CheY is the response regulator of bacterial chemotaxis, and the target here is a version from Gammaproteobacteria. The binding site is a largely hydrophobic patch formed by helices and neighbouring loops, with charged residues around its rim.

Target sequence: MKENHKNKHLVIIEDDVELAILLSAFFEKNGFSVCLKHSGKAGLEYSLKHQPDFVLLDLMLPEVDGICVCRALQNRFQGKIIVLTASEDDIDQIMLLEMGADDYIQKPVNPRIILARLRNLIRLSTHCQSNQPSEQLSIGPFQLNFPRRSVYKDERNLEMTDSEFTLFSLLARNADNIVTRDDISRQLFGRDFDGLDRSIDNKVMNLRKKIGDELPYQFIITVRGKGYLLVNDKQEACY

Starting design, a 71-residue minibinder: SPNLSPEEREERERDEDEAIILIYEMLQLIRSRPIRARRQRRFQEFYDQWRRGEPLDIDEFRELYERILAQ

Modelled complex:
Amino acid sequence: MKENHKNKHLVIIEDDVELAILLSAFFEKNGFSVCLKHSGKAGLEYSLKHQPDFVLLDLMLPEVDGICVCRALQNRFQGKIIVLTASEDDIDQIMLLEMGADDYIQKPVNPRIILARLRNLIRLSTHCQSNQPSEQLSIGPFQLNFPRRSVYKDERNLEMTDSEFTLFSLLARNADNIVTRDDISRQLFGRDFDGLDRSIDNKVMNLRKKIGDELPYQFIITVRGKGYLLVNDKQEACY
Amino acid sequence: SPNLSPEEREERERDEDEAIILIYEMLQLIRSRPIRARRQRRFQEFYDQWRRGEPLDIDEFRELYERILAQ
């Protein structure tokens, strides 16, 4: 008796062919359908066309190719992007501000850690579907449609990625209340917040851009040392 | 294989899984920092055995990994 799993589709973008083949062998044995791409261009084209569930992107691609791939996917890719990075220094300054990946993992890394993070993301997606609130929620000028996983502002679809919708709906369900970085980390990544992970702050920044929340921020407020909150109220009214 | 007991099959599969993990981790380390030549040669021997489909002494391989990690 064999359980037929619906394999999640994983694209690995890695120019080191030996490392890519080892990762592919590991993830195929662990229930993924894997596609290898050895350049950023090939990985980007494939991901936009086929919309895999996950992209595992090695940032150490030749030149600045990895940064470009992640940026090009941000508004056009519905799956989750996990970045493997060689150094905190490369990430700390420019790349974190511009990349907007769903998770960042520092190399060297045991592939079991990557697997655990992918499985947690799959579990969180399943739980969100199982425990969906009412079909719609309105917060200020925003209308959330939970079955479609879409957010509208003034009847325009804001075209959120899955992780952006998850974050925005977490904030919206807790409107006017602080959502801690630990709560966000558990909901988005399936892990506790370790104090060093900047993925949450990048996600909030990208979300602010997408909803038109510019300085001085009126919708998503940073509560220093604690987390973020979404204002349930009228501050966005046209001035 | 056809003649392995269920217990032998499970052990072999665990060893094969661990070998992939150890090779992947060691390639990352060897390519990111200087490693003693003797240890690098020993790793290459394990990697070549794995590529040929030959059985590995997984305990010795793990021990090599731990020594490289401790450098």

The binder's first helix lies across the site, setting I20, I21, I23, Y24 and L27 against a surface made of the target's L19, L22, L23, F26 and P111. Binder R31 forms salt bridges with target D16 and E18, while Y47 and W50 reach in from the binder's second helix.

All structures and binding effects described here are computed predictions, not laboratory measurements. Each round makes one mutation in the baseline, the best design so far.

## Round 1: D17E

With D17E, predicted binding is stronger, and this variant becomes the baseline. The aspartate in the binder's first helix forms a salt bridge with target K29. Glutamate, one carbon longer, instead lies against target F26, hydrogen bonds to N30 and pairs with R112.

Elsewhere, binder E16 takes over the bridge to K29 and binder I20 meets F26, while binder E25 loses its hydrogen bond to target N110. The extra reach probably lets the same charge find better partners.

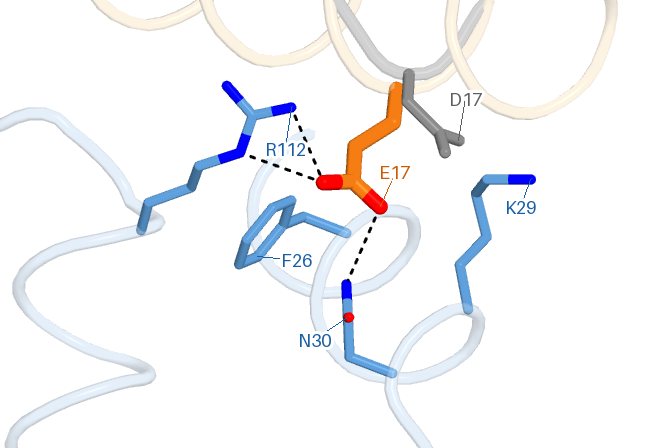
D17E near target F26, K29, N30 and R112, with the old side chain gray, the new one orange and target residues blue. These views use one predicted model apiece and draw its polar contacts as dashes; a bond that most other predictions lack is treated as absent in the text.

## Round 2: Y24Q

Y24Q comes out far behind in the prediction. The tyrosine sits in the middle of the interface, among target L19, L22, L23 and P111. With glutamine, the binder cannot be placed reliably, so there are no new contacts to interpret. A smaller, polar amide is likely a poor substitute for a broad ring in such nonpolar surroundings.

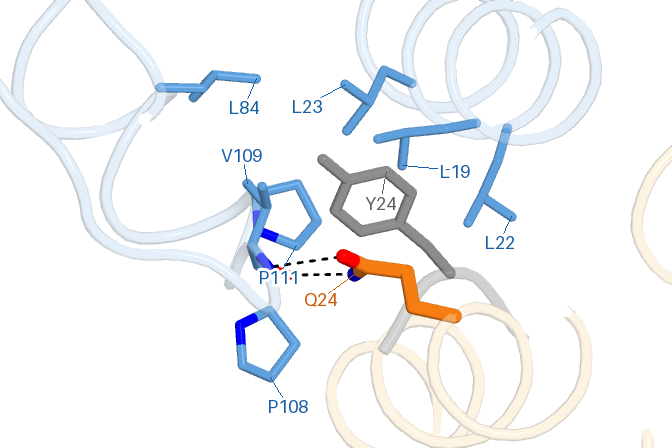
Y24Q with target L19, L22, L23 and P111 among the surrounding residues.

## Round 3: E25F

Predicted binding is essentially unchanged by E25F, so the baseline stays. The glutamate rests against N110 in a target loop, whereas phenylalanine lies against P108 and V109 of that loop. The ring seems to trade one contact area for another without a net benefit.

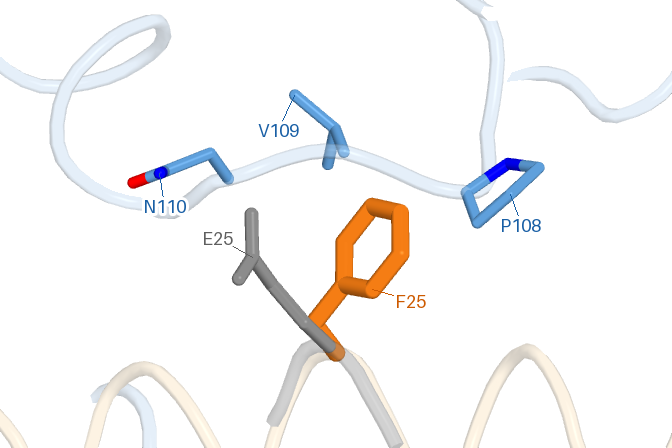
E25F beside target P108, V109 and N110, with the old binder laid onto the new pose.

## Round 4: S5T

S5T is expected neither to help nor to hurt, and is not kept. In this binder loop, neither serine nor threonine makes lasting contact with the target. The salt bridge from binder E16 to target K29 disappears, suggesting that it contributes little.

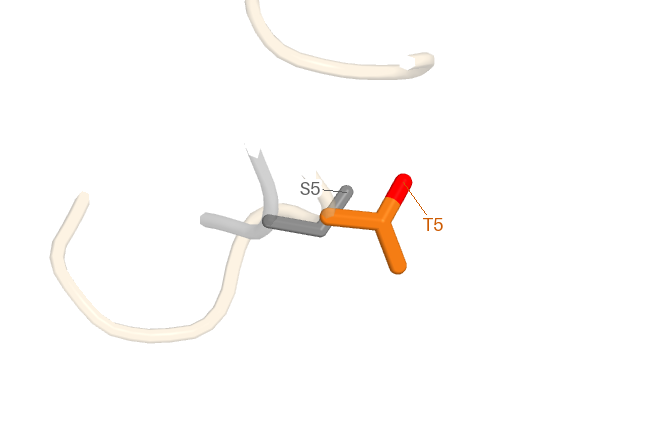
S5T, with no target residue close enough to be drawn.

## Round 5: E25L

The modelled interface improves with E25L, which is carried forward. Leucine retains the contact with target N110 and adds V109. Binder R51 also gains a salt bridge with target E18, while binder E16 loses its bridge to target K29. Since phenylalanine brings no gain here, hydrophobicity alone seems insufficient, and leucine's size and shape may suit the loop better.

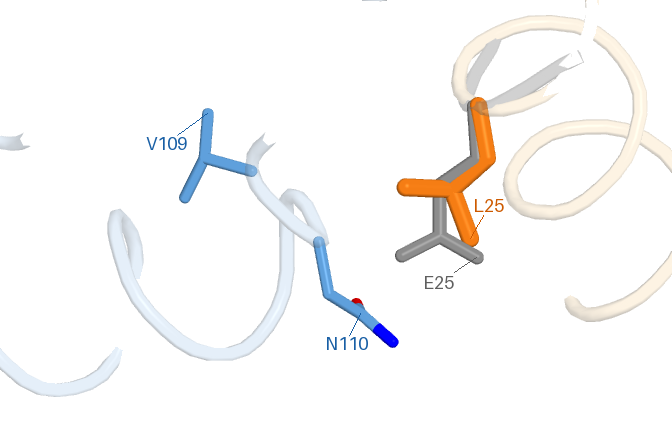
E25L next to target V109 and N110.

## Round 6: I23K

I23K makes predicted binding much weaker. The isoleucine leans on target L22. Lysine still touches L22 and forms a salt bridge with target E18, but the binder shifts position, its R51 losing target E18 and its E16 regaining target K29. The new ion pair apparently cannot repay the cost of bringing a charge to the edge of the hydrophobic patch.

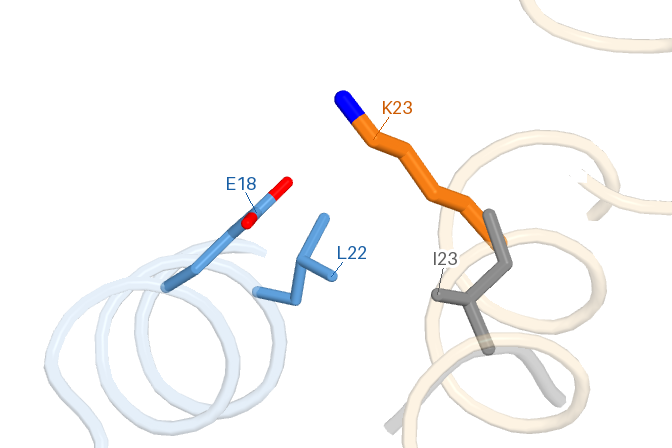
I23K near target E18 and L22, with the old binder laid onto the new pose.

## Round 7: Y24F

Y24F comes out about level in the prediction, and tyrosine stays. Phenylalanine touches the same target residues, L19, L22, L23 and P111. The two side chains differ only by a hydroxyl, so the ring appears to do the useful work.

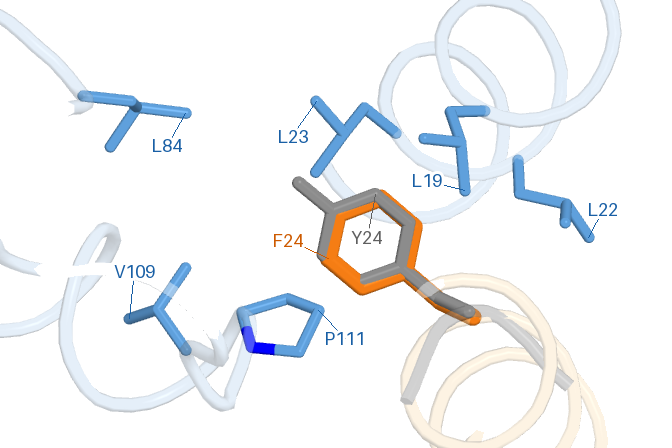
Y24F among target L19, L22, L23, L84, V109 and P111.

## Round 8: I21V

After I21V, predicted binding is about the same, and the mutation is set aside. Valine, one carbon smaller, preserves the contacts with target F26 and R112 but no longer reaches P111. This position seems to tolerate a small trim that leaves it branched and hydrophobic.

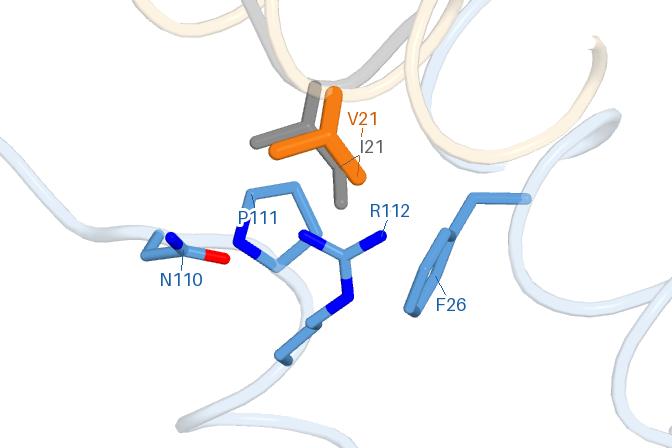
I21V with target F26, N110, P111 and R112.

## Round 9: E16N

E16N leaves the modelled interface no better or worse, so it is not adopted. In this baseline the glutamate only grazes target K29, as does the asparagine. Removing the charge at little cost fits the idea that this pairing is dispensable.

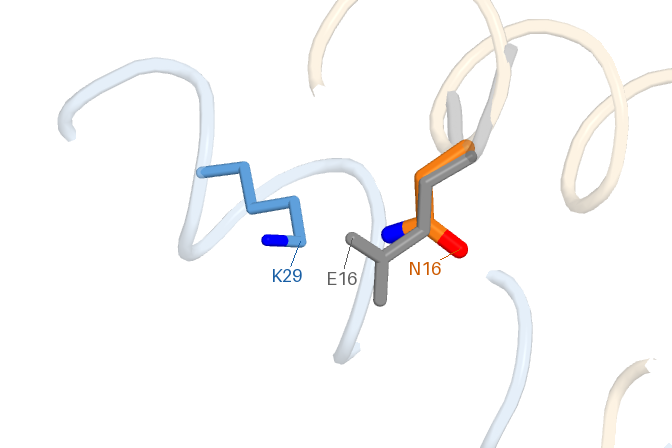
E16N and target K29.

## Round 10: Q28E

Q28E has no clear effect on predicted binding, and the baseline keeps glutamine. That residue rests on target P108 and hydrogen bonds to the backbone of V109. Glutamate, which lacks the amide's hydrogen bond donor, instead touches target L19 and forms a salt bridge with K107. The two arrangements appear to be worth about the same.

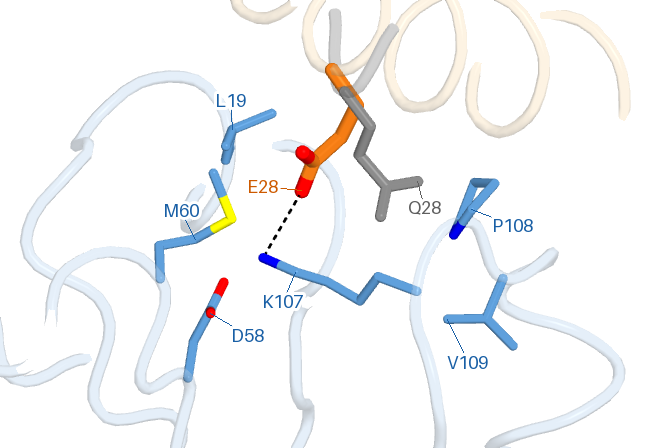
Q28E near target L19, K107, P108 and V109.

## Round 11: Y24H

Predicted binding is reduced by Y24H. Histidine still meets target L19, L22, L23 and P111, and binder Q28 gains a contact with L19, so the list of partners does not explain the loss. A smaller, more polar ring probably covers this surface less well and is costlier to withdraw from water.

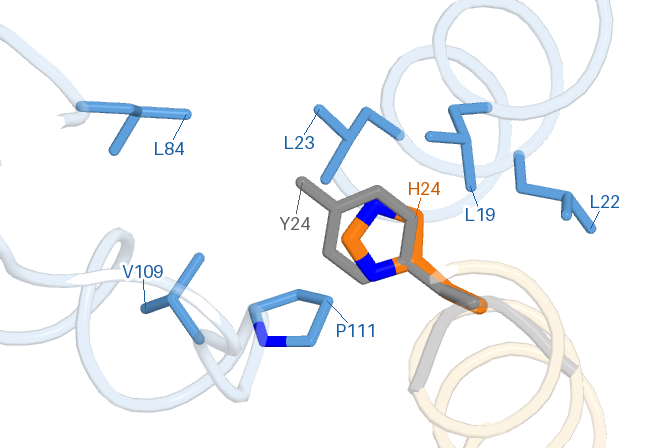
Y24H surrounded by target L19, L22, L23, L84, V109 and P111.

## Round 12: E17P

E17P is expected to hurt binding. The baseline's glutamate lies against target F26 and pairs with R112, whereas proline merely brushes R112. Besides giving up those interactions, proline lacks a backbone NH for helical hydrogen bonding and may disturb the binder's first helix.

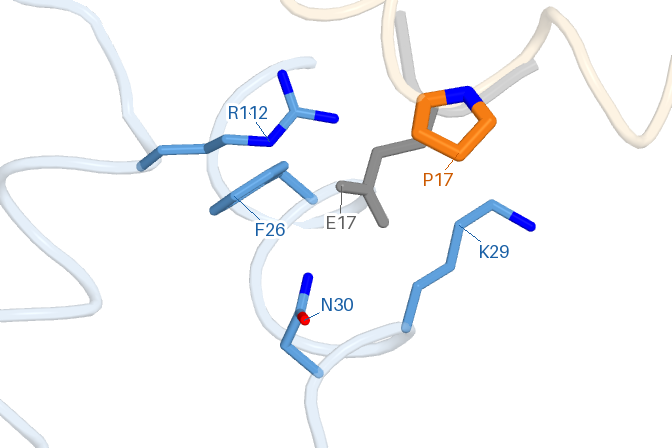
E17P with target F26, K29, N30 and R112.

## Round 13: Y24N

The modelled interface deteriorates sharply with Y24N. Asparagine keeps tyrosine's partners, target L19, L22, L23 and P111, but binder I20 loses L22 and binder I21 loses P111. Binder Q28 picks up target L19, and binder R31 adds salt bridges to target E14 and D15, without making up the difference. As with glutamine, a polar amide seems unable to fill the ring's role, and here the neighbouring packing suffers too.

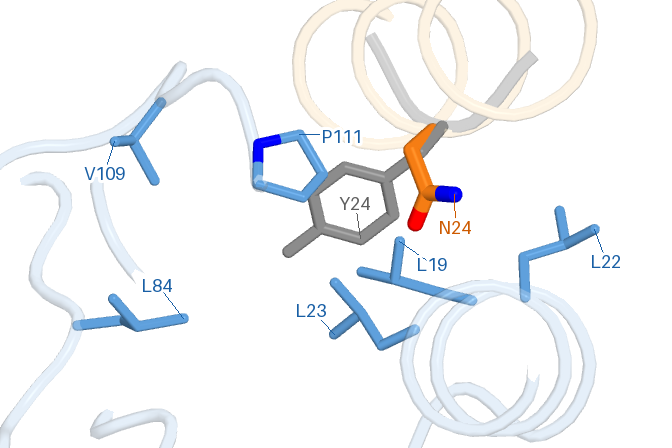
Y24N amid target L19, L22, L23, L84, V109 and P111.

## Round 14: L25K

L25K falls behind the baseline in the prediction. Leucine sits against target V109 and N110, while lysine makes only glancing contact with them, and the bridge from binder R51 to target E18 is lost. A flexible, charged side chain plausibly prefers water to lying along this loop.

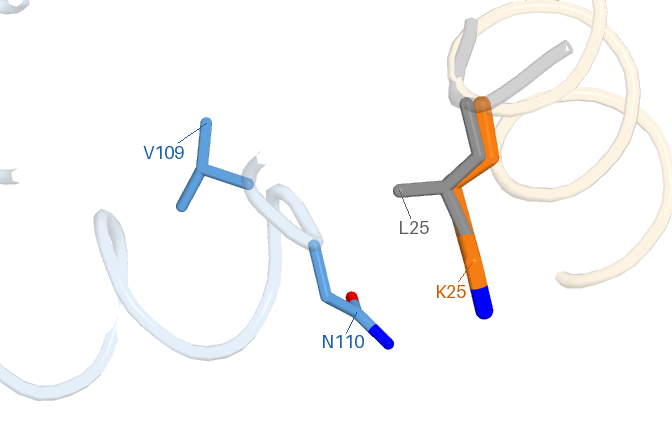
L25K alongside target V109 and N110.

## Round 15: F61L

Predicted binding is improved by F61L, and it joins the baseline. Position 61 lies in the binder's third helix, where neither residue holds a steady contact with the target. Elsewhere, binder Y47 gains target L22, binder W50 gains target I21, and binder E16 pairs with target K29 again. Target E18 loses its hydrogen bond with binder Y47 and its salt bridge with binder R51.

The effect is presumably indirect. A smaller side chain may let the second helix settle against the hydrophobic patch, though the contacts do not establish this.

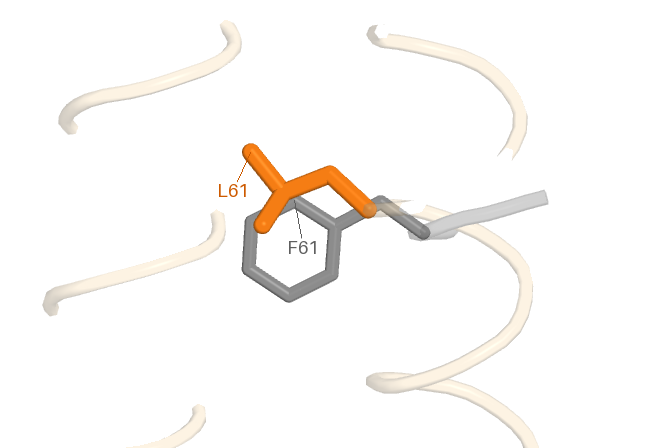
F61L, with no target residue near enough to appear.

## Round 16: Y24F

Repeated on the new baseline, Y24F again leaves predicted binding about unchanged and is not kept. Either ring contacts target L19, L22, L23 and P111, so the hydroxyl looks optional in this background too.

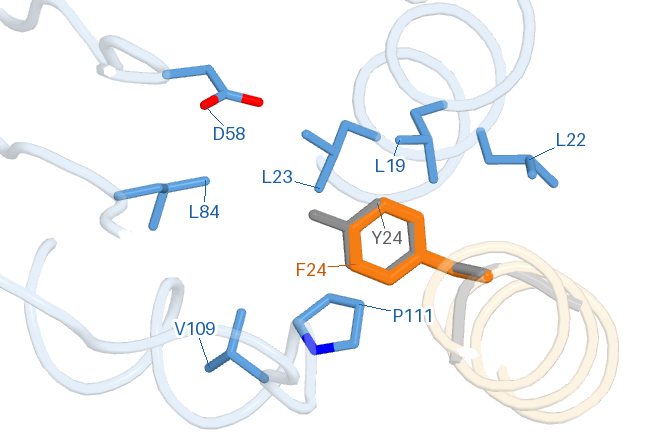
Y24F with nearby target residues including L19, L22, L23, D58 and P111.

## Round 17: E13D

E13D roughly ties with the baseline in the prediction, so glutamate remains. Both acids, early in the binder's first helix, only skim target K29. Side chain length seems to matter little here, in contrast to binder position 17 a turn away, where the longer acid reaches new partners.

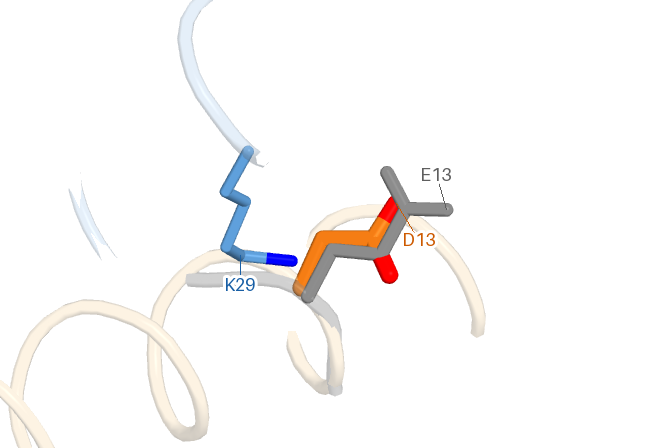
E13D beside target K29.

## The resulting design

The best design of the series combines D17E, E25L and F61L, and its predicted binding is much stronger than that of the starting design.

Its sequence: SPNLSPEEREERERDEEEAIILIYLMLQLIRSRPIRARRQRRFQEFYDQWRRGEPLDIDELRELYERILAQ

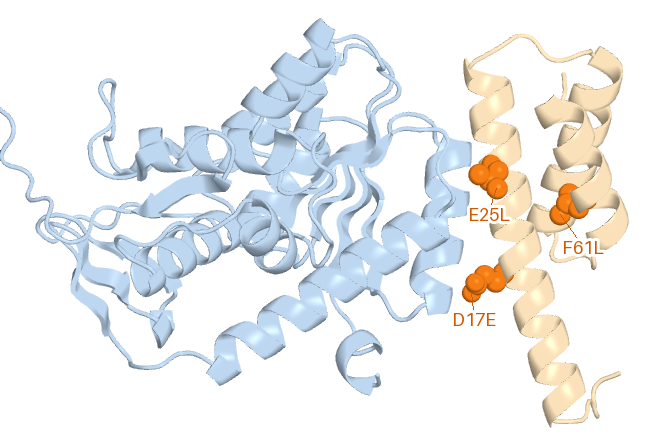
The whole final complex, with the target pale blue, the binder pale orange and the side chains changed by D17E, E25L and F61L as orange spheres.

## What this target wants from a binder

The predictions favor a helix with a hydrophobic face centred on a large aromatic ring. At binder position 24, tyrosine or phenylalanine suits target L19, L22, L23 and P111. Binder I20, I21, I23 and L27 surround that ring, with valine tolerated at 21, and Y47 and W50 extend the contact from the second helix. Away from the interface, leucine is preferred to phenylalanine at binder position 61.

At the rim, the predictions favor glutamate at binder position 17, long enough to reach target F26, N30 and R112, and leucine at binder position 25, against the loop around target N110. Binder position 28 accepts glutamine or glutamate, while the changes tried at 5, 13 and 16 make little difference. Binder R31 pairs with target D16 and E18, though no round tests its contribution.

The changes to avoid in the binder are smaller polar residues at 24, lysine at 23 or 25, and proline at 17. In these models, an added salt bridge does not compensate for disturbing the hydrophobic centre.